# Recognizing the strand surface of PqqD

A tyrosine on a β-strand is the landmark of this site on coenzyme PQQ synthesis protein D (PqqD) from Ancylobacter. Its side chain combines a broad aromatic ring with a hydroxyl that can donate or accept a hydrogen bond. PqqD is the target, and its partner is an 80-residue minibinder.

Target sequence: MPLSPSSEVVRRPHPLEAAIGDTQVLLDVEQGLYFGLNAVAISIWQRLDQPIRVSDLCGSLKAEYEGEEARIEAEVFAFLAQLEAQNLIDVSG

Starting binder sequence: KPKKKIKKDPNEIDGGSDYGLNFIFSRKNVEKFFYRIKSPKFRKESLSALIKEEKAEGNYKFAKKVKKLKKKFEKLDALQ

Co-folded model of the target and the binder:
């Protein structure tokens, strides 16, 4: 399902979480894939523990982080697209 | 209220996104991936964590491969 500002996203429960130094890593045991998350990605991942509309997620990050709002939005969409491509989130709406 | 600055993680692999995944690797290409890690400390910690997680999941053959890889990097780092 294509992502849009009105989409709802939520993380899937199956990835294991591990800390490697200051970086968080997600492990998809079935696929044997590891995903390293930087600090902003960790913040986004934590916000995905409950269903959230993409526009609301973007709004919270725009309020929290310095940067051009259009760039923040584009990076959030790119990250969510990466998560969807790796079956790490569910998308509805 | 002051906004946070986005900090580049010094342990990141080249080409990572400011807002996204730093790295993706599979069990099939684990060695190639770990050669790309710039920080010896982060590489060592990451390999140790990987060994622990794979043992906990029952993947003992792969955990043994990662242990051999960790020793390989320790020897390389000792020559520096």
């Amino acid at each position: 399902m294509p992502l849009s500002p009105s989409s709802e996203v939520v993380r899937r429960p199956h990835p294991l979480e591990a800390a490697i130094g200051d970086t968080q890593v997600l492990l998809d045991v079935e696929q044997g894939l590891y995903f390293g998350l930087n600090a902003v990605a960790i913040s986004i991942w934590q916000r995905l523990d409950q269903p959230i509309r993409v526009s609301d997620l973007c709004g919270s990050l725009k309020a929290e982080y310095e940067g051009e709002e259009a760039r923040i939005e584009a990076e959030v969409f790119a990250f969510l697209a990466q998560l969807e491509a790796q079956n790490l989130i569910d998308v509805s709406g | 209220k002051p906004k946070k600055k986005i900090k580049k993680d010094p342990n990141e692999i080249d080409g990572g996104s400011d807002y996204g995944l730093n790295f993706i690797f599979s069990r099939k290409n684990v060695e190639k991936f770990f050669y790309r890690i710039k920080s010896p400390k982060f590489r060592k910690e990451s390999l140790s964590a990987l060994i622990k997680e794979e043992k906990a999941e029952g993947n003992y053959k792969f955990a043994k491969k990662v242990k051999k890889l960790k020793k390989k990097f320790e020897k390389l780092d000792a020559l520096q």

Every structure and binding verdict here comes from computation, not experiment. Each variant makes one change to the current lead, the best binder so far, and is compared with it. The starting design, which is the first lead, has no reliably modelled position on the target.

## The binder's strand and loops

The change p.Phe25Arg, in the binder's first strand, lowers predicted affinity. An aromatic ring gives way to a long, positively charged side chain. Neither design docks convincingly, so the decline cannot be traced to a contact.

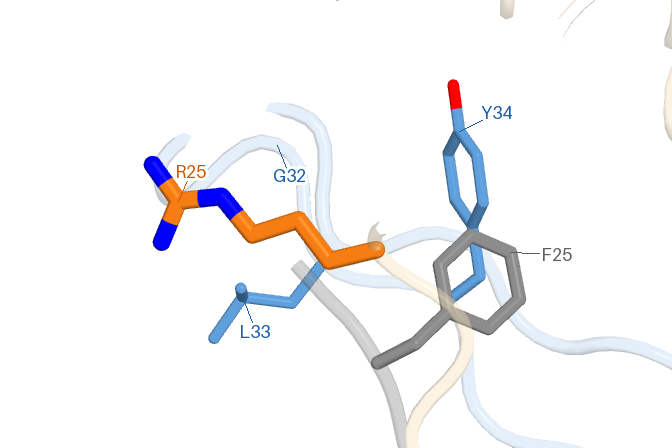
The p.Phe25Arg site, with the old side chain in gray, the new one in orange, and target Gly32, Leu33 and Tyr34 in blue. Dashes in these pictures mark polar contacts in a single prediction; only those that persist from model to model count as bonds in the text.

With p.Lys3Glu, the design ranks lower. This change reverses a charge in the loop near the binder's amino terminus, but the placement stays too uncertain to show what that charge faces.

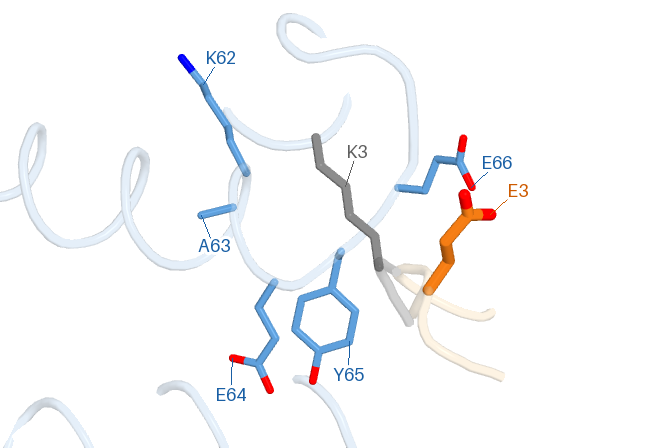
Close-up of p.Lys3Glu beside target residues Lys62 through Glu66.

The p.Phe25Leu variant is a poorer predicted binder. Leucine keeps this strand position hydrophobic while giving up the flat ring. Hydrophobicity alone may therefore be insufficient, although there is no dependable structure to support that reading.

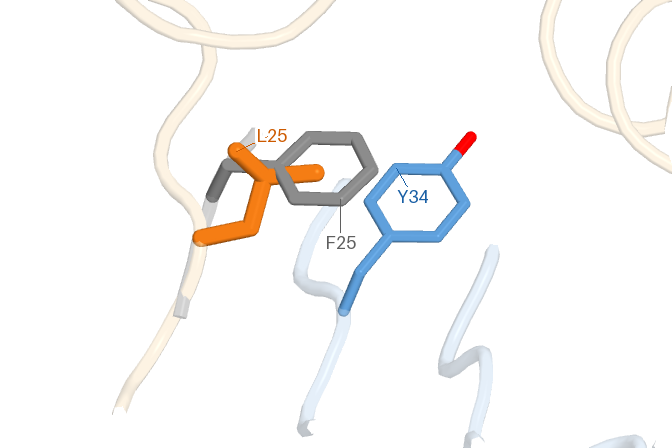
Close-up of p.Phe25Leu with target Tyr34.

Predicted binding is reduced by p.Arg27Phe, in the loop after the binder's strand. A charged hydrogen-bond donor becomes a nonpolar ring, and the arrangement of the complex remains unresolved.

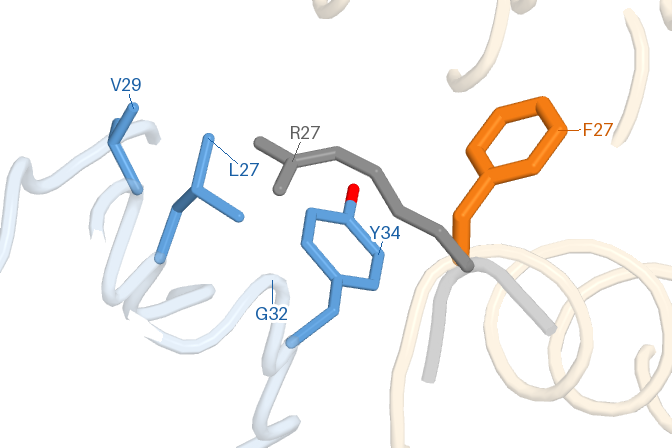
The p.Arg27Phe site with target Leu27, Val29, Gly32 and Tyr34.

Back in the strand, p.Ile24Asp ranks lower. Aspartate generally suits a β-strand less well than isoleucine does, which may contribute, but no trustworthy contacts are available. The starting design remains the current lead.

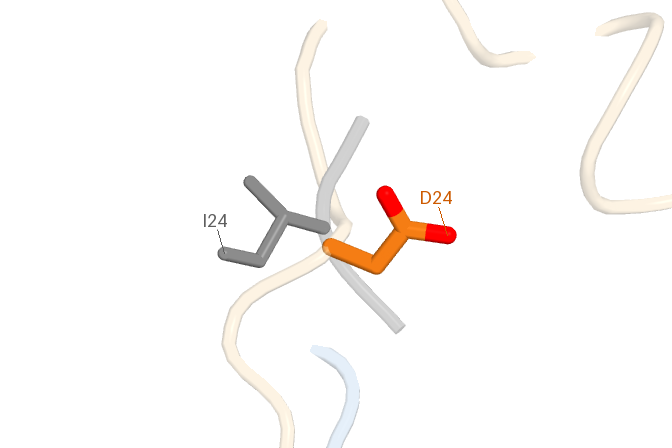
Close-up of p.Ile24Asp, with the old binder laid onto the new pose and no target residue near enough to draw.

## The helix facing the target's strands

In the binder's second helix, p.Glu53Leu improves predicted binding. The complex now has a well-defined arrangement, in which Leu53 rests against target Leu16, Glu17, Ala18, Leu27 and Tyr34. This largely nonpolar patch plausibly suits leucine better than glutamate, which would have to shed water and sit near the target's acidic Glu17. The variant becomes the current lead.

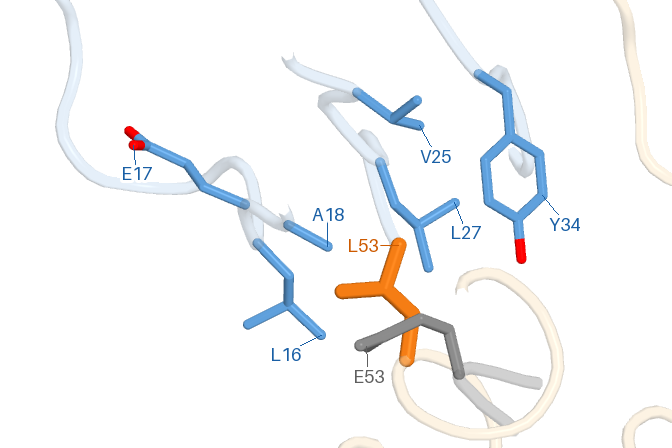
The p.Glu53Leu site among target Leu16, Glu17, Ala18, Val25, Leu27 and Tyr34.

About a turn earlier in the helix, p.Leu50Val gives much higher predicted affinity. Both leucine and valine lie against target Tyr34, so the contacts do not explain the size of the gain. The shorter side chain might let the helix settle more comfortably over the ring. Val50 is carried forward with Leu53.

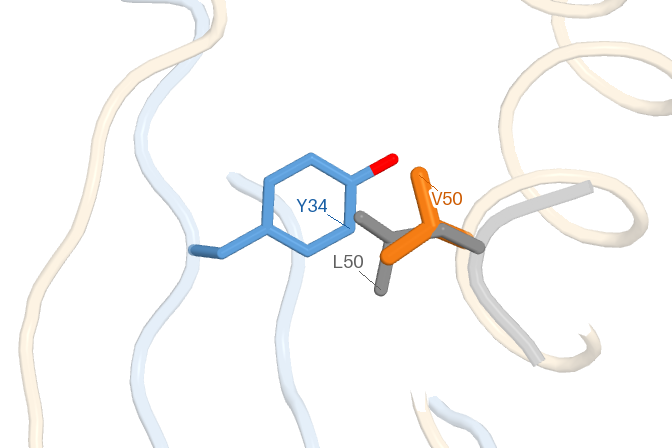
Close-up of p.Leu50Val beside target Tyr34.

The p.Glu54Ile variant ranks far lower. In the current lead, Glu54 of the helix both hydrogen-bonds to target Tyr34 and leans against it, whereas isoleucine keeps only the packing. Binder Leu53 gains contact with target Val25, and binder Glu57 with target Leu27, while binder Arg27 loses its packing against target Gly32. The added contacts apparently cannot make up for the missing hydrogen bond.

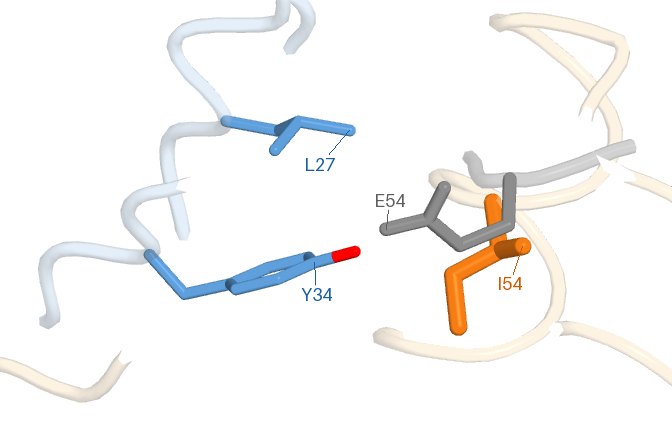
The p.Glu54Ile site with target Leu27 and Tyr34.

At the same position, p.Glu54Leu greatly reduces predicted binding. Leucine, like isoleucine, has no side-chain group that can hydrogen-bond to target Tyr34, and this time the binder cannot be placed reliably at all. Together these variants suggest that the position needs a polar group. Glu54 stays.

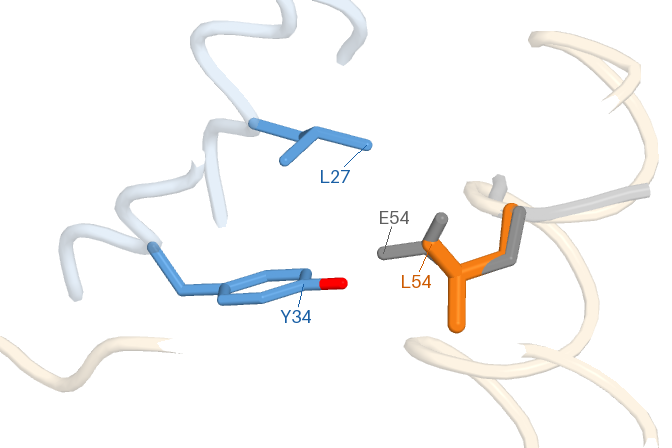
Close-up of p.Glu54Leu with target Leu27 and Tyr34.

## The strand pairing and the adjoining loop

The change p.Arg27His makes a much poorer predicted binder. The side chain of binder Arg27 hydrogen-bonds to the backbone of target Val29, and the residue also meets target Gly32 through packing and a main-chain hydrogen bond. Histidine only grazes target Gly32 and Tyr34. It is probably too short to replace arginine's link, and the loss of the main-chain bond suggests that the loop itself shifts.

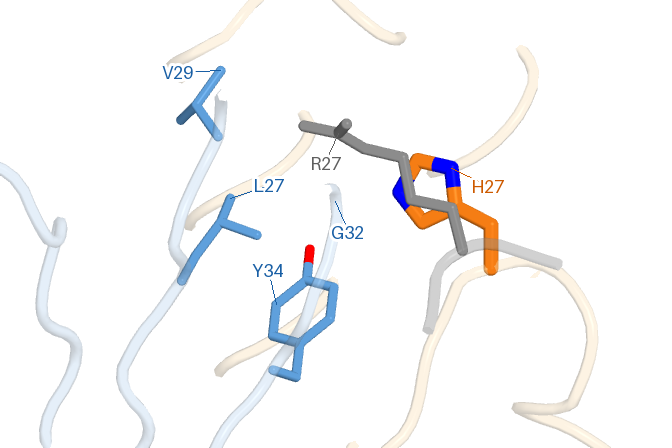
The p.Arg27His site with target Leu27, Val29, Gly32 and Tyr34.

Predicted affinity is lower with p.Phe23Ile. From the binder's strand, Phe23 covers target Val25, Phe35 and Gly36 and pairs with the backbone of Gly36. Isoleucine preserves the pairing but loses the coverage. Nearby, binder Leu21 gains a backbone hydrogen bond to target Gln82 and contact with target Leu83, while binder Asn22 stops packing against target Asn38. The ring seems to span a surface that compact isoleucine cannot, and Phe23 is retained.

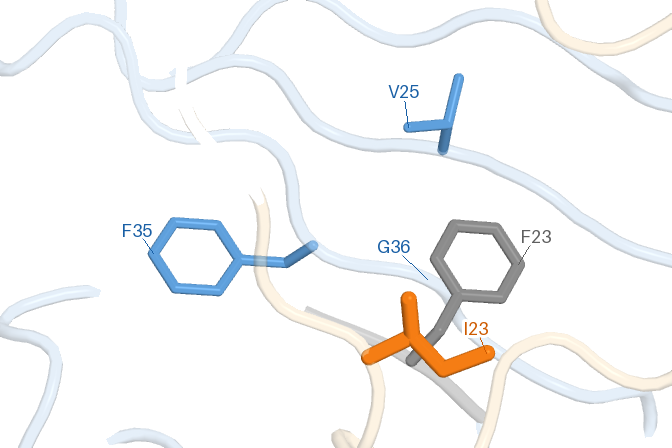
Close-up of p.Phe23Ile with target Val25, Phe35 and Gly36.

## The helix near target Ile20

With p.Ser46Leu, predicted binding is improved. Serine, in the binder's second helix, hardly reaches target Ile20, whereas leucine sits against both Ile20 and Val25. Binder Phe23 trades its contact with target Val25 for target Thr23, binder Glu45 now meets target Ile20, and binder Leu21 meets target Leu37. The likely benefit is that a larger hydrocarbon side chain covers nonpolar surface that serine leaves open. Leu46 joins Val50 and Leu53 in the current lead.

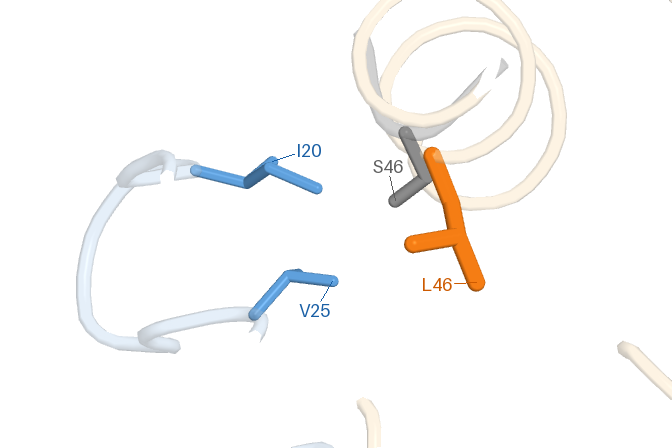
The p.Ser46Leu site with target Ile20 and Val25.

## The loop contacts

Applied to this lead, p.Arg27Phe ranks far lower. Phenylalanine still touches target Gly32 but lacks arginine's hydrogen bonds to the backbone of target Val29 and Gly32. Binder Leu53 also loses contact with target Glu17. Along with the histidine variant and the earlier phenylalanine variant, this suggests that bulk is no substitute for a long, flexible hydrogen-bond donor.

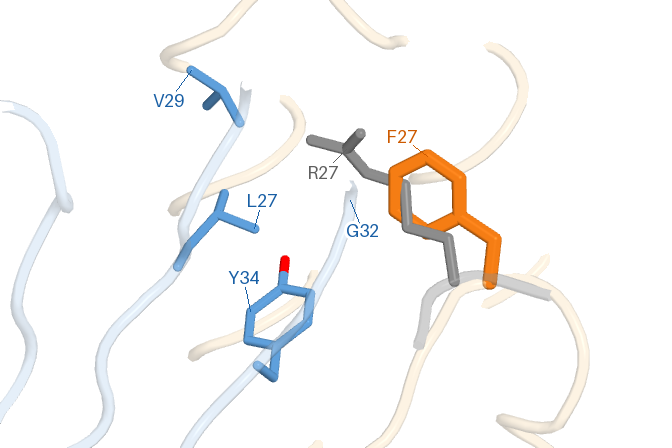
Close-up of p.Arg27Phe near target Leu27, Val29, Gly32 and Tyr34.

Predicted binding is essentially unchanged by p.Lys4Arg, in the binder's amino-terminal loop. Either residue pairs with the backbone of target Glu64 and Glu66, lies along Glu64 and Tyr65, and forms a salt bridge with Glu64. Arginine adds a hydrogen bond to target Tyr65 without evident benefit, perhaps because such a bond merely replaces one to water. The current lead keeps Lys4.

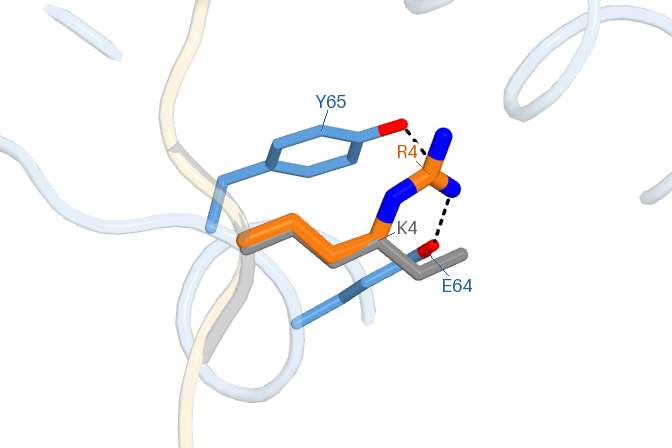
The p.Lys4Arg site with target Glu64 and Tyr65.

## Around target Tyr34 and Phe35

The p.Phe25Glu variant has much lower predicted affinity. The main-chain hydrogen bond to target Tyr34 survives, but the packing that binder Phe25 makes against it disappears. Binder Phe23 picks up target Tyr34 and leaves target Thr23, and binder Ser17 loses its hydrogen bond to target Glu75. Since arginine and leucine also rank lower here in the starting design, the position appears to favor an aromatic ring.

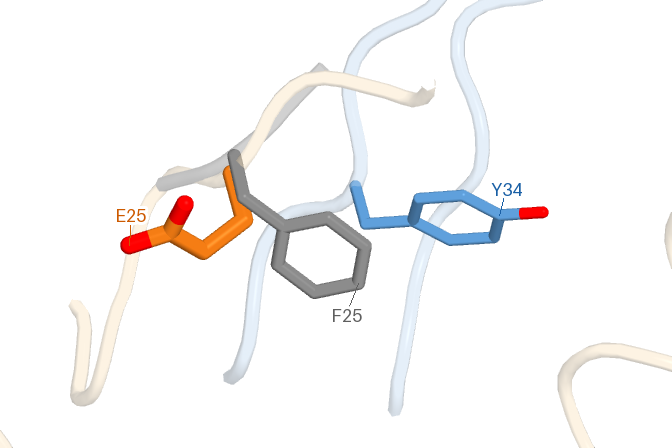
Close-up of p.Phe25Glu beside target Tyr34.

One residue earlier, p.Ile24Gly yields a poorer predicted binder. Binder Ile24 rests on target Phe35, while glycine only brushes target Tyr34 and Phe35, and binder Leu21 loses contact with target Leu37. Both glycine and the earlier aspartate remove a hydrophobic, strand-favoring side chain, so poorer packing and a less stable strand are each plausible causes.

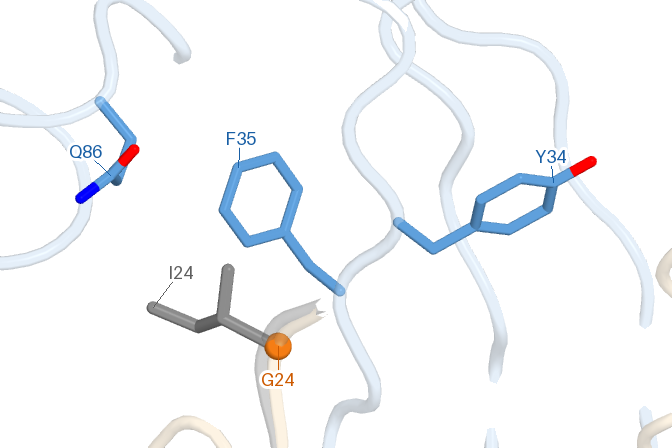
The p.Ile24Gly site with target Tyr34, Phe35 and Gln86.

In the helix, p.Glu54Asn reduces predicted binding. Asparagine still hydrogen-bonds to target Tyr34 but no longer packs against it, and the salt bridge between binder Asp18 and target Arg71 is lost. The penalty is smaller than those of isoleucine and leucine, though they are compared with an earlier lead. A reasonable inference is that glutamate supplies both a polar tip and enough length to lie along the ring.

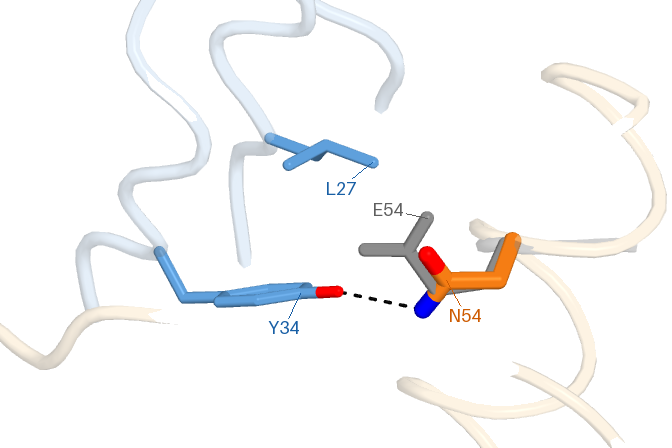
Close-up of p.Glu54Asn with target Leu27 and Tyr34.

## The interface as a whole

The best design of the series carries p.Ser46Leu + p.Leu50Val + p.Glu53Leu. It ranks far higher than the start, and its interface is modelled with confidence.

Final binder sequence: KPKKKIKKDPNEIDGGSDYGLNFIFSRKNVEKFFYRIKSPKFRKELLSAVIKLEKAEGNYKFAKKVKKLKKKFEKLDALQ

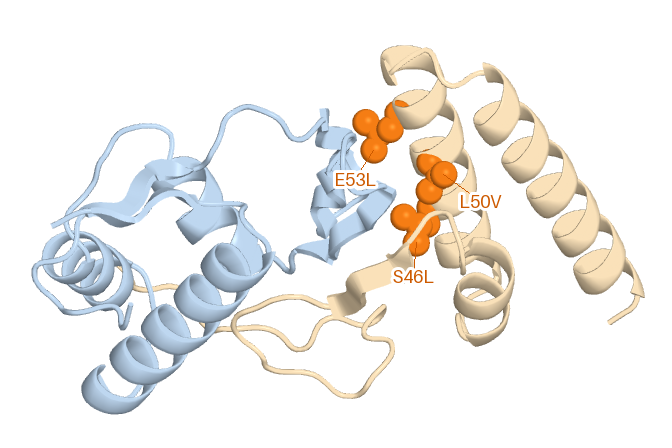
The whole final complex, with the target pale blue, the binder pale orange and the side chains that differ from the start as orange spheres.

The predictions favor a binder that pairs a strand with the backbone of target Tyr34 and Gly36 and covers the surrounding surface with side chains. That calls for aromatic rings at binder positions 23 and 25 and a branched hydrophobic residue at 24. Variants that keep the backbone pairing but lose the packing still rank lower.

On the binder's helix, the favored residues are leucine at 46 against target Ile20 and Val25, compact valine at 50 against Tyr34, and leucine at 53 on the patch around target Leu16, Ala18 and Leu27. Polar contacts complete the fit: glutamate at binder position 54 for target Tyr34, and arginine at binder position 27 for the backbone of target Val29 and Gly32. Beside the target's acidic Glu64 and Glu66, binder position 3 prefers lysine to glutamate, and position 4 accepts either lysine or arginine.

The predictions argue against acidic residues at binder positions 24, 25 and 53, against tiny side chains at 24 and 46, and against the extra bulk of leucine at 50. They also strongly disfavor nonpolar replacements at 27 and 54. Neighboring binder positions 53 and 54 show how local these preferences are: exchanging glutamate for leucine raises predicted affinity at the first and sharply lowers it at the second.